Biochemist: The target is the bacterial thiamine biosynthesis protein ThiS: MKVRVLKLGHAAKEVEVGAGTTVEEALQASGIEQDGYSVTVNGVGANLSASTREGDVIALVPKVEGGN

The starting antibody Fv is: VH: QVQLVQSGAEVKKPGASVKVSCKASGYTFSDFVISWVRQAPGQGIEWMGWINAEDGDTNYAQKVQGRVTMTTDRSTSTAYMDLRSLRSDDTAVYYCARQIKVRYGDDLIIYGMSVWGQGTTVTVSS VL: DVVMTQSPLSLPVTLGQPASISCRSSQSLVDSEGNNELNWFQQRPGQSPRRLIYKASNRSSGVPDRFSGSGSGTDFTLKISRVEAEDVGFYYCMQDLQEPFTFGGGTKVEIK

Predicted starting complex, target first:
Amino acid sequence: MKVRVLKLGHAAKEVEVGAGTTVEEALQASGIEQDGYSVTVNGVGANLSASTREGDVIALVPKVEGGN
Amino acid sequence: QVQLVQSGAEVKKPGASVKVSCKASGYTFSDFVISWVRQAPGQGIEWMGWINAEDGDTNYAQKVQGRVTMTTDRSTSTAYMDLRSLRSDDTAVYYCARQIKVRYGDDLIIYGMSVWGQGTTVTVSS
Amino acid sequence: DVVMTQSPLSLPVTLGQPASISCRSSQSLVDSEGNNELNWFQQRPGQSPRRLIYKASNRSSGVPDRFSGSGSGTDFTLKISRVEAEDVGFYYCMQDLQEPFTFGGGTKVEIK
């Protein structure tokens, strides 16, 4: 199945992985570094242990320190 | 939800064989690789080999080559590791771990070990 | 075979203090895409190994941010910024660049 990993301003990669691949495993397969970023799947915050689905988009969003 | 559940502890005599099972759930079993490792009491971790659940292809560590056979049963989503001609230094905890496989052109690359079974203690004593 | 060498073999630490574990490989762990194929595992007493870090610096799911990995090529480090009681156990590095996949000899972290 195909999953896309996006890190805005840095990288975009499509990976072909097995059904039931986790978000963490898809990030590993992409080679895109996640440290310092939070993770969304299809625009929604996601647990790294969650399973991915065909056509999912994993987006790495910079973490925000401090409050408003 | 991804889980690997291994068979129970075994006590064997030298010269016997042991077959450890690893039942997978929560994913498409045939799309992944299962690695087997072992850890002797008070020792580090030694990789034994992997099996590709898609086609049954295997790669064995040279140290166990000729004594190990890894198989799968796709209908039960179960991997097996059969170790023959047991010796006392085969006493260890045996783990299965799931690895991902990724295709880059004609190359298949295997990584991970993010998901592990609970371990199976095999004791070889006379 | 790629030889993985860890130091120290035993690391007694005071609660709340930092800990640092070194791992060296006998050859470069950099793949054709520039990634370092180095993993760190934690094994608590009586438990199976748990992956902490993949590709030298990426924390796995559920791993507290007091754990960090760094390094490249042949020299890698796992750091715990403030050791907690639950961090007691063995830590292993592993390379998955080439078969056979090989582990370091382990580092025992204990509270003194």

Where do they meet?

Structural biologist: The heavy chain (H:) covers the target's Gly18–Thr21 loop and, with the light chain (L:), its Glu24–Ala29 helix. The light chain also reaches Lys13, Gly31–Asp35 and Asn47–Ser49. Unprefixed residues are the target's, and numbering is sequential along each chain. All structures and binding effects here are computed, not measured.

Biochemist: H:Tyr27 rests against Gly20, while H:Arg98 hydrogen-bonds to Gly20's backbone and pairs with Glu25. Does H:Y27A+H:R98G damage binding relative to the starting design, our reference?

Structural biologist: It does; predicted binding suffers badly. The mutant has no reliable placement, plausibly because both an aromatic contact and a salt bridge are removed.

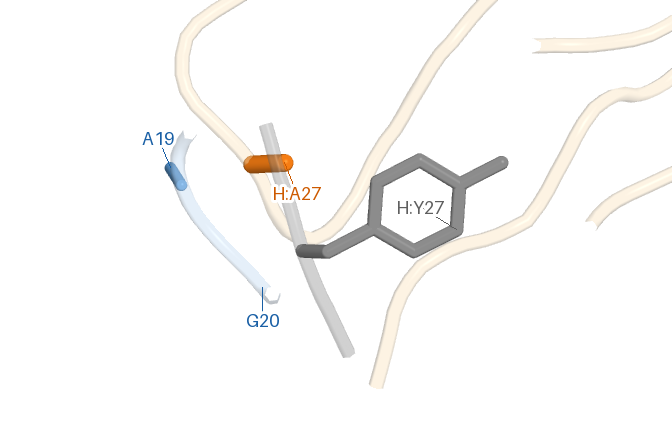
H:Y27A near Ala19 and Gly20, with the old side chain gray, the new orange and the target blue. Each close-up shows one of several predicted models, with close polar atoms joined by dashes; the text goes by what most predictions agree on, which may be fewer bonds.

Biochemist: H:Phe32 lies against Gly18, Ala19 and Thr21; H:Tyr111 grazes Gln28 and Ala29. Would H:F32H+H:Y111I make a poorer binder?

Structural biologist: No, it is predicted to be about as good. Histidine keeps only Thr21, and H:Tyr27, H:Thr28 and H:Ser114 lose contacts, but isoleucine settles against Gln28 and Ala29, perhaps compensating. The reference stays.

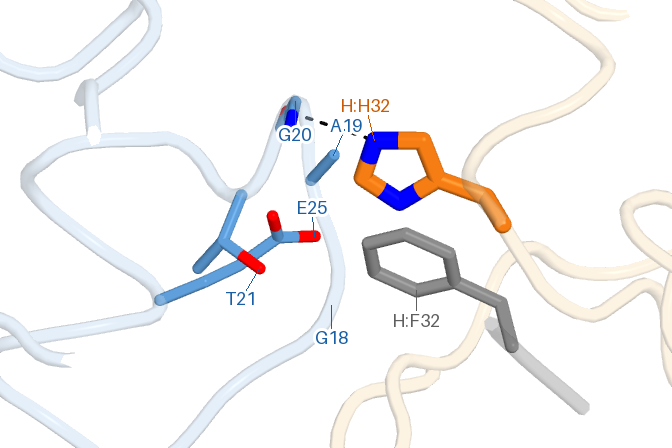
H:F32H beside Gly18–Thr21 and Glu25.

Biochemist: L:Lys55 leans on Gln28 and Gly31; H:Phe32 and H:Arg98 hold the loop. H:F32Q+H:R98S+L:K55Q: keep or toss?

Structural biologist: Toss; predicted binding is far worse, with no dependable pose. Serine cannot replace arginine's reach or charge, though any of the three could contribute.

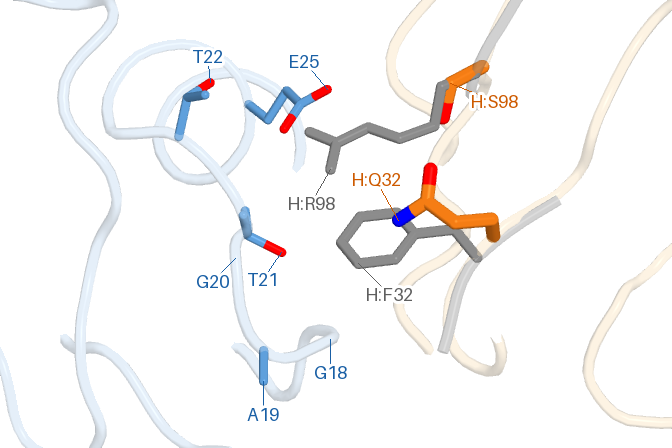
H:F32Q+H:R98S laid onto the reference pose, near Gly18–Thr22 and Glu25.

Biochemist: H:Ile100 touches Glu25, and L:Asn35 just brushes Gly31. What does H:I100L+L:N35K do?

Structural biologist: Nothing notable; modelled binding holds steady. Leucine, similarly hydrophobic, keeps the Glu25 contact. Lysine hydrogen-bonds to Gly31's backbone, H:Tyr111 gains Gln28 and L:Asn58 bonds to Glu33, yet the reference is not displaced.

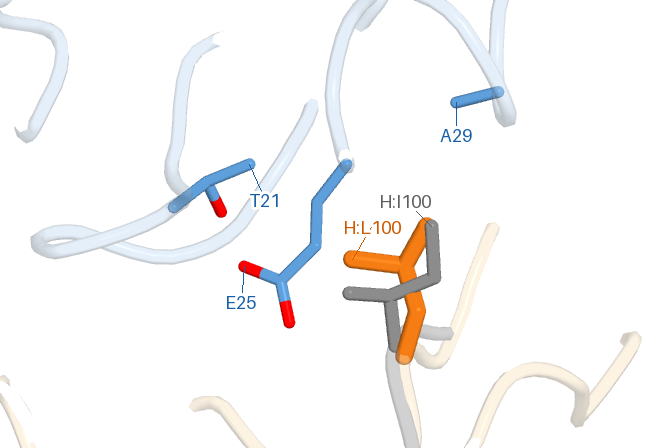
H:I100L near Thr21, Glu25 and Ala29.

Biochemist: H:Asp31 contacts Gly18 and bonds to Ala19's backbone, near H:Arg98's bond to Gly20. Is H:D31L+H:R98P a poorer binder?

Structural biologist: Yes, far poorer in the prediction, and its placement is uncertain. Neither new side chain can hydrogen-bond, which probably loosens the hold on the loop.

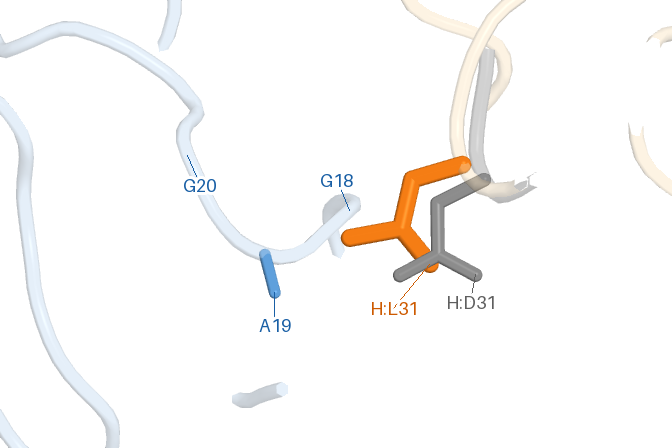
H:D31L laid onto the reference pose, beside Gly18–Gly20.

Biochemist: L:Tyr54 lies against Glu24 and Gln28 and bonds to Gln34; L:Asn58 bonds to Gln34's backbone. What would you expect from L:Y54H+L:N58H?

Structural biologist: Probably much weaker binding, and no trustworthy pose emerges. A smaller, polar ring may cover the helix poorly, or histidine may not reproduce asparagine's bond.

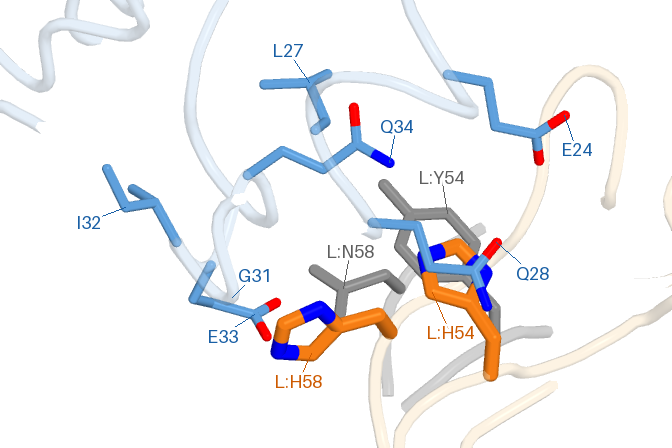
L:Y54H+L:N58H among Glu24, Leu27, Gln28 and Gly31–Gln34.

Biochemist: H:Arg98 and L:Tyr54 both touch the helix, at Glu25 and at Glu24 and Gln28 respectively. Does H:R98N+L:Y54N damage binding?

Structural biologist: It does, severely, by prediction. The mutant finds no convincing position; asparagine presumably supplies neither the charge nor the broad ring surface.

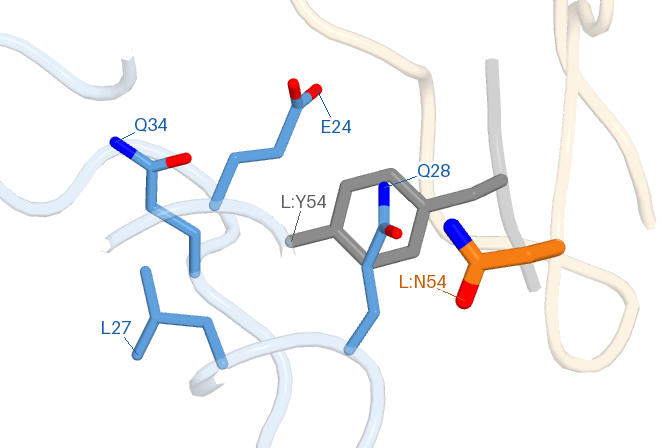
L:Y54N near Glu24, Leu27, Gln28 and Gln34.

Biochemist: Suppose L:N35K+L:Y54F were present, changing the light touch on Gly31 and the tyrosine bonded to Gln34. A poorer binder?

Structural biologist: No, a better one in the model, and it becomes the reference. Lysine again bonds to Gly31's backbone. Phenylalanine loses the Gln34 bond but keeps Glu24 and Gln28, suggesting the ring matters more than the hydroxyl. L:N35K was neutral alongside H:I100L, but neither replacement is isolated.

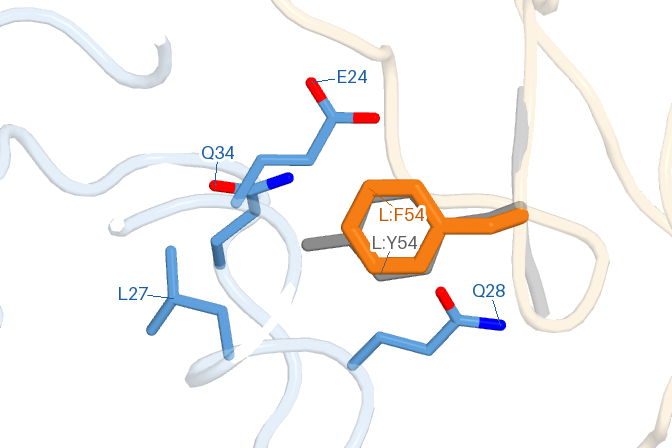
L:Y54F near Glu24, Leu27, Gln28 and Gln34.

Biochemist: L:Arg59 bonds through its backbone to Gln34 and sits near Lys63. L:Ser61 bonds through its backbone to Glu24, touches Leu48 and Ser49, and bonds to Ser49's backbone. L:R59F+L:S61A: keep or toss?

Structural biologist: Keep; predicted binding improves greatly, giving a new reference. The Gln34 and Glu24 bonds survive, and alanine still fits against Leu48 and Ser49, minus serine's hydrogen bond. L:Phe54 gains Leu27, while H:Arg103 leaves Glu16. Relieving repulsion with Lys63 and closer hydrophobic packing may both help.

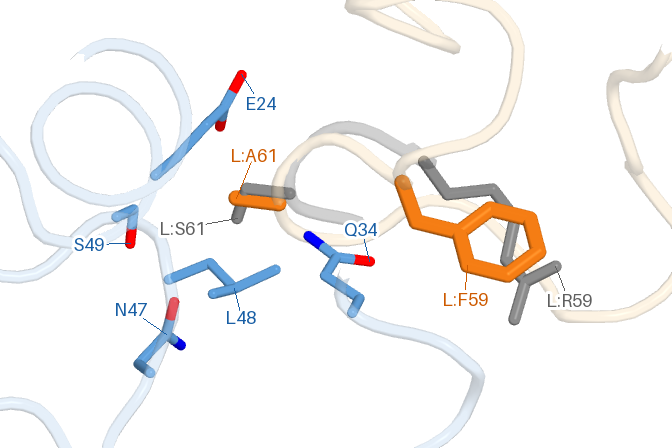
L:R59F+L:S61A near Glu24, Gln34 and Asn47–Ser49.

Biochemist: H:Tyr111 now rests on Gln28 and Ala29, with H:Phe32 and H:Arg98 still on the loop. What does H:F32Y+H:R98H+H:Y111S do?

Structural biologist: It sharply weakens predicted binding and leaves the pose unresolved. Histidine, short and mostly neutral, is probably a poor partner for Glu25, and serine offers little packing surface.

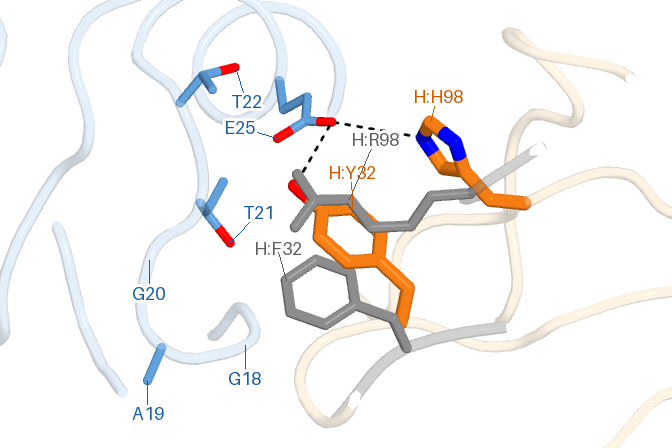
H:F32Y+H:R98H near Gly18–Thr22 and Glu25.

Biochemist: L:Phe54 covers Glu24, Leu27 and Gln28; L:Phe59 makes only its backbone bond to Gln34. Is L:F54Y+L:F59S a poorer binder?

Structural biologist: Yes, much poorer, as computed. Tyrosine regains the Gln34 bond but loses Leu27, and L:Ser57 releases Glu33. Serine keeps the backbone bond. The hydrophobic contact may be worth more than the restored polar one, though serine could be responsible.

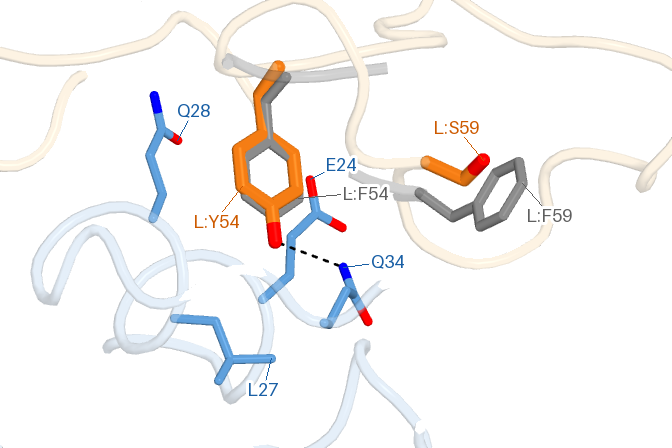
L:F54Y+L:F59S near Glu24, Leu27, Gln28 and Gln34.

Biochemist: H:Tyr104 only skims Lys13 and Ala29, while H:Phe32 spans Gly18, Ala19 and Thr21. What would you expect from H:F32L+H:Y104N?

Structural biologist: Probably far weaker binding, with no credible placement. Since the tyrosine touches so little, I suspect the loss of a flat ring against the loop.

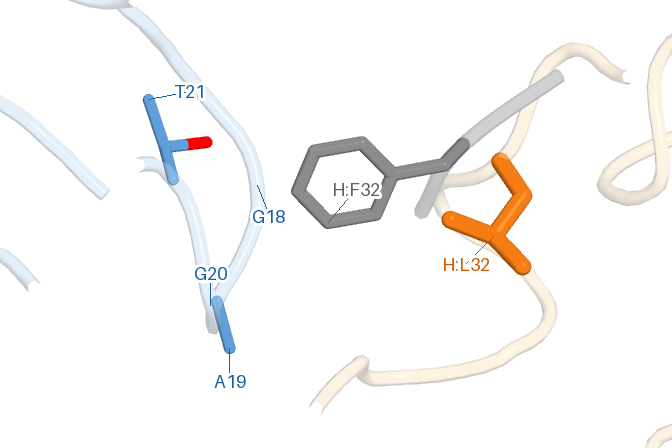
H:F32L beside Gly18–Thr21.

Biochemist: H:Ser114 hydrogen-bonds to Glu25, and L:Phe59's backbone to Gln34. Does H:S114N+L:F59Y damage binding?

Structural biologist: It does; modelled binding drops steeply. Asparagine touches Glu25 without bonding, perhaps being too long, and L:Ser57 loses Glu33. Tyrosine preserves the backbone bond, so its share is unclear.

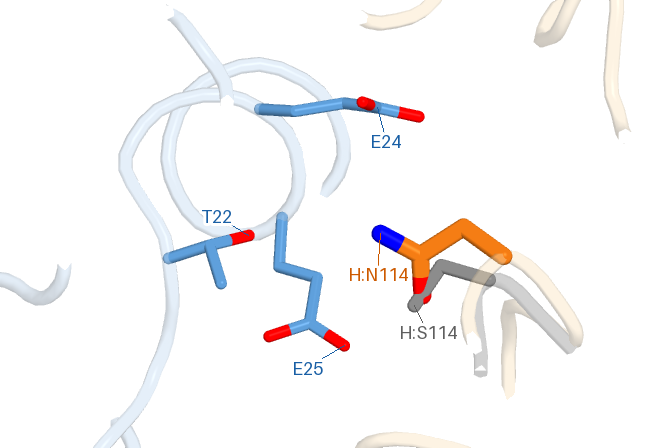
H:S114N near Thr22, Glu24 and Glu25.

Biochemist: Suppose those same partners of Glu25 and Gln34 became H:S114D+L:F59K. A poorer binder?

Structural biologist: Yes, a far poorer one is predicted, without a settled pose. Both may introduce repulsion: aspartate beside Glu25, and lysine near Lys63.

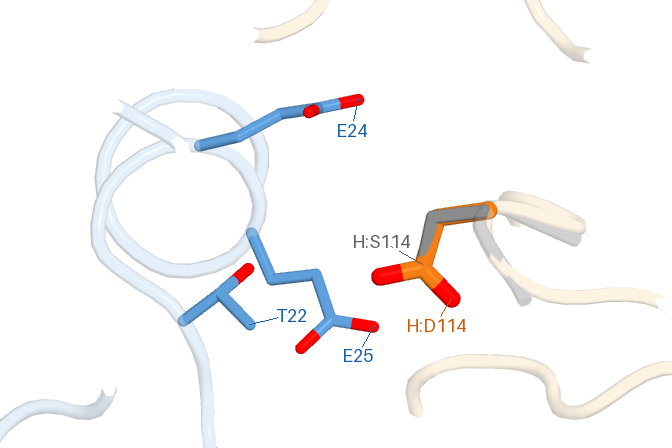
H:S114D laid onto the reference pose, near Thr22, Glu24 and Glu25.

Biochemist: H:Tyr104 skims Lys13 and Ala29, H:Ile109 has no lasting contact, and H:Tyr111 meets Gln28 and Ala29. H:Y104K+H:I109V+H:Y111L: keep or toss?

Structural biologist: Keep; predicted binding improves, and this becomes the reference. Leucine retains Gln28, while lysine and valine make no persistent target contact. The contacts don't explain the gain.

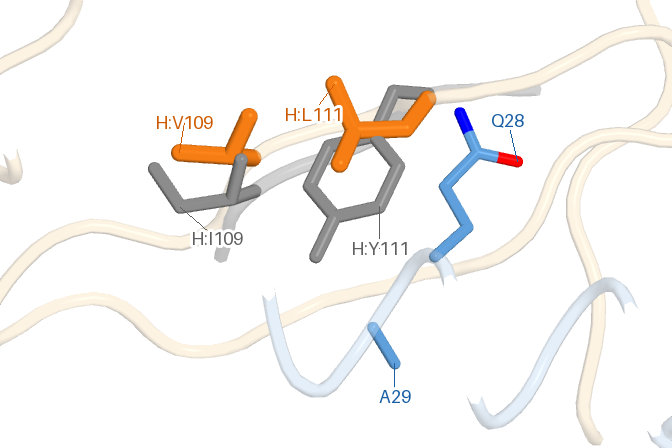
H:I109V+H:Y111L with Gln28 and Ala29.

Biochemist: H:Phe32 still covers the loop, and L:Phe59's backbone holds Gln34. What does H:F32L+L:F59S do?

Structural biologist: It greatly weakens computed binding. Serine keeps the backbone bond, but leucine disengages, H:Thr28 loses its bond to Ala19, L:Phe54 loses Leu27 and L:Ala61 loses Ser49. Each ring may help position its neighbors.

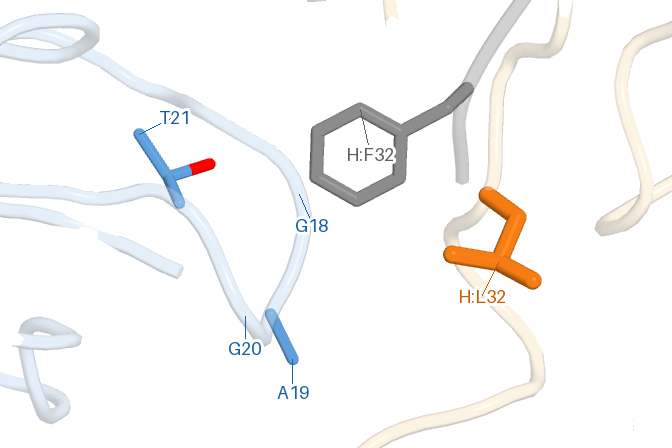
H:F32L beside Gly18–Thr21.

Biochemist: H:Ile100 now touches Glu25, Gln28 and Ala29, L:Ala61 nestles against Leu48 and Ser49, and H:Phe32 remains on the loop. Is H:F32Y+H:I100T+L:A61V a poorer binder?

Structural biologist: Yes, predicted to be far poorer, with no reliable pose. Threonine sheds hydrophobic surface, while valine or tyrosine's hydroxyl may crowd the target; these effects cannot be separated.

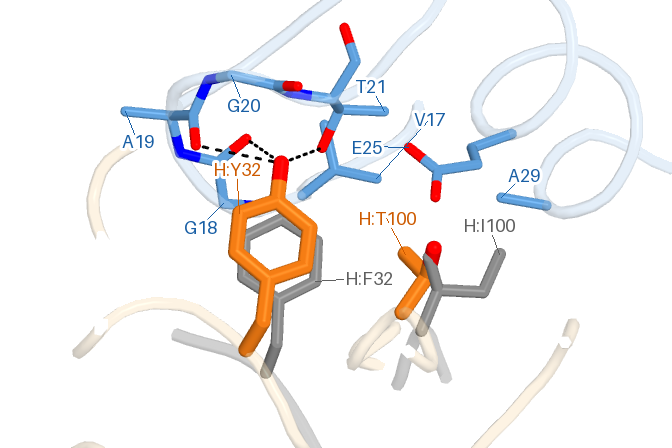
H:F32Y+H:I100T near Val17–Thr21, Glu25 and Ala29.

Biochemist: Which design is best overall?

Structural biologist: The one carrying H:Y104K+H:I109V+H:Y111L+L:N35K+L:Y54F+L:R59F+L:S61A, with a confidently modelled interface and far better predicted binding than the start: VH: QVQLVQSGAEVKKPGASVKVSCKASGYTFSDFVISWVRQAPGQGIEWMGWINAEDGDTNYAQKVQGRVTMTTDRSTSTAYMDLRSLRSDDTAVYYCARQIKVRKGDDLVILGMSVWGQGTTVTVSS VL: DVVMTQSPLSLPVTLGQPASISCRSSQSLVDSEGKNELNWFQQRPGQSPRRLIFKASNFSAGVPDRFSGSGSGTDFTLKISRVEAEDVGFYYCMQDLQEPFTFGGGTKVEIK

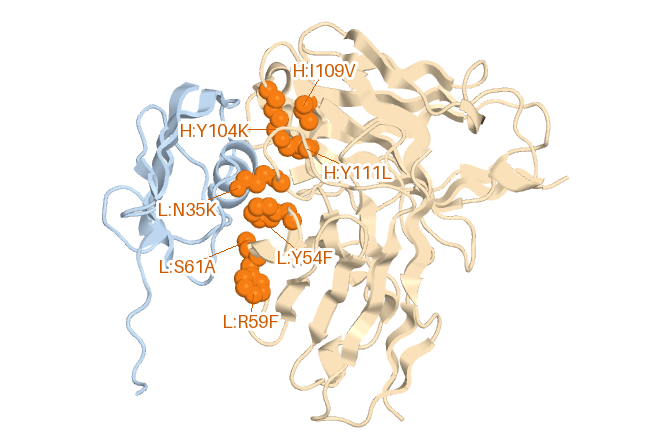
The final complex, target pale blue and binder pale orange, with side chains that differ from the start as orange spheres.

Biochemist: What does this target want from a binder?

Structural biologist: The predictions favor polar partners for its acidic residues: H:Arg98 and the small H:Ser114 at Glu25, L:Arg51 and L:Ser60 at Glu24, and L:Lys35, which finally pairs with Glu33. The Gly18–Thr21 loop suits the rings of H:Tyr27 and H:Phe32, with H:Thr28 and H:Asp31 bonding to its backbone. The helix suits hydrophobic side chains at H:Ile100, H:Val102, H:Leu111 and L:Phe54. Beyond it, they favor L:Asn58 bonded to Gln34, uncharged L:Phe59, and small L:Ala61 against Leu48.

They argue against replacing H:Arg98, putting leucine at H:32, shrinking L:54 to a polar residue, or placing like charges near Glu25 or Lys63. Every mutant combines replacements, so each single-position preference remains an inference.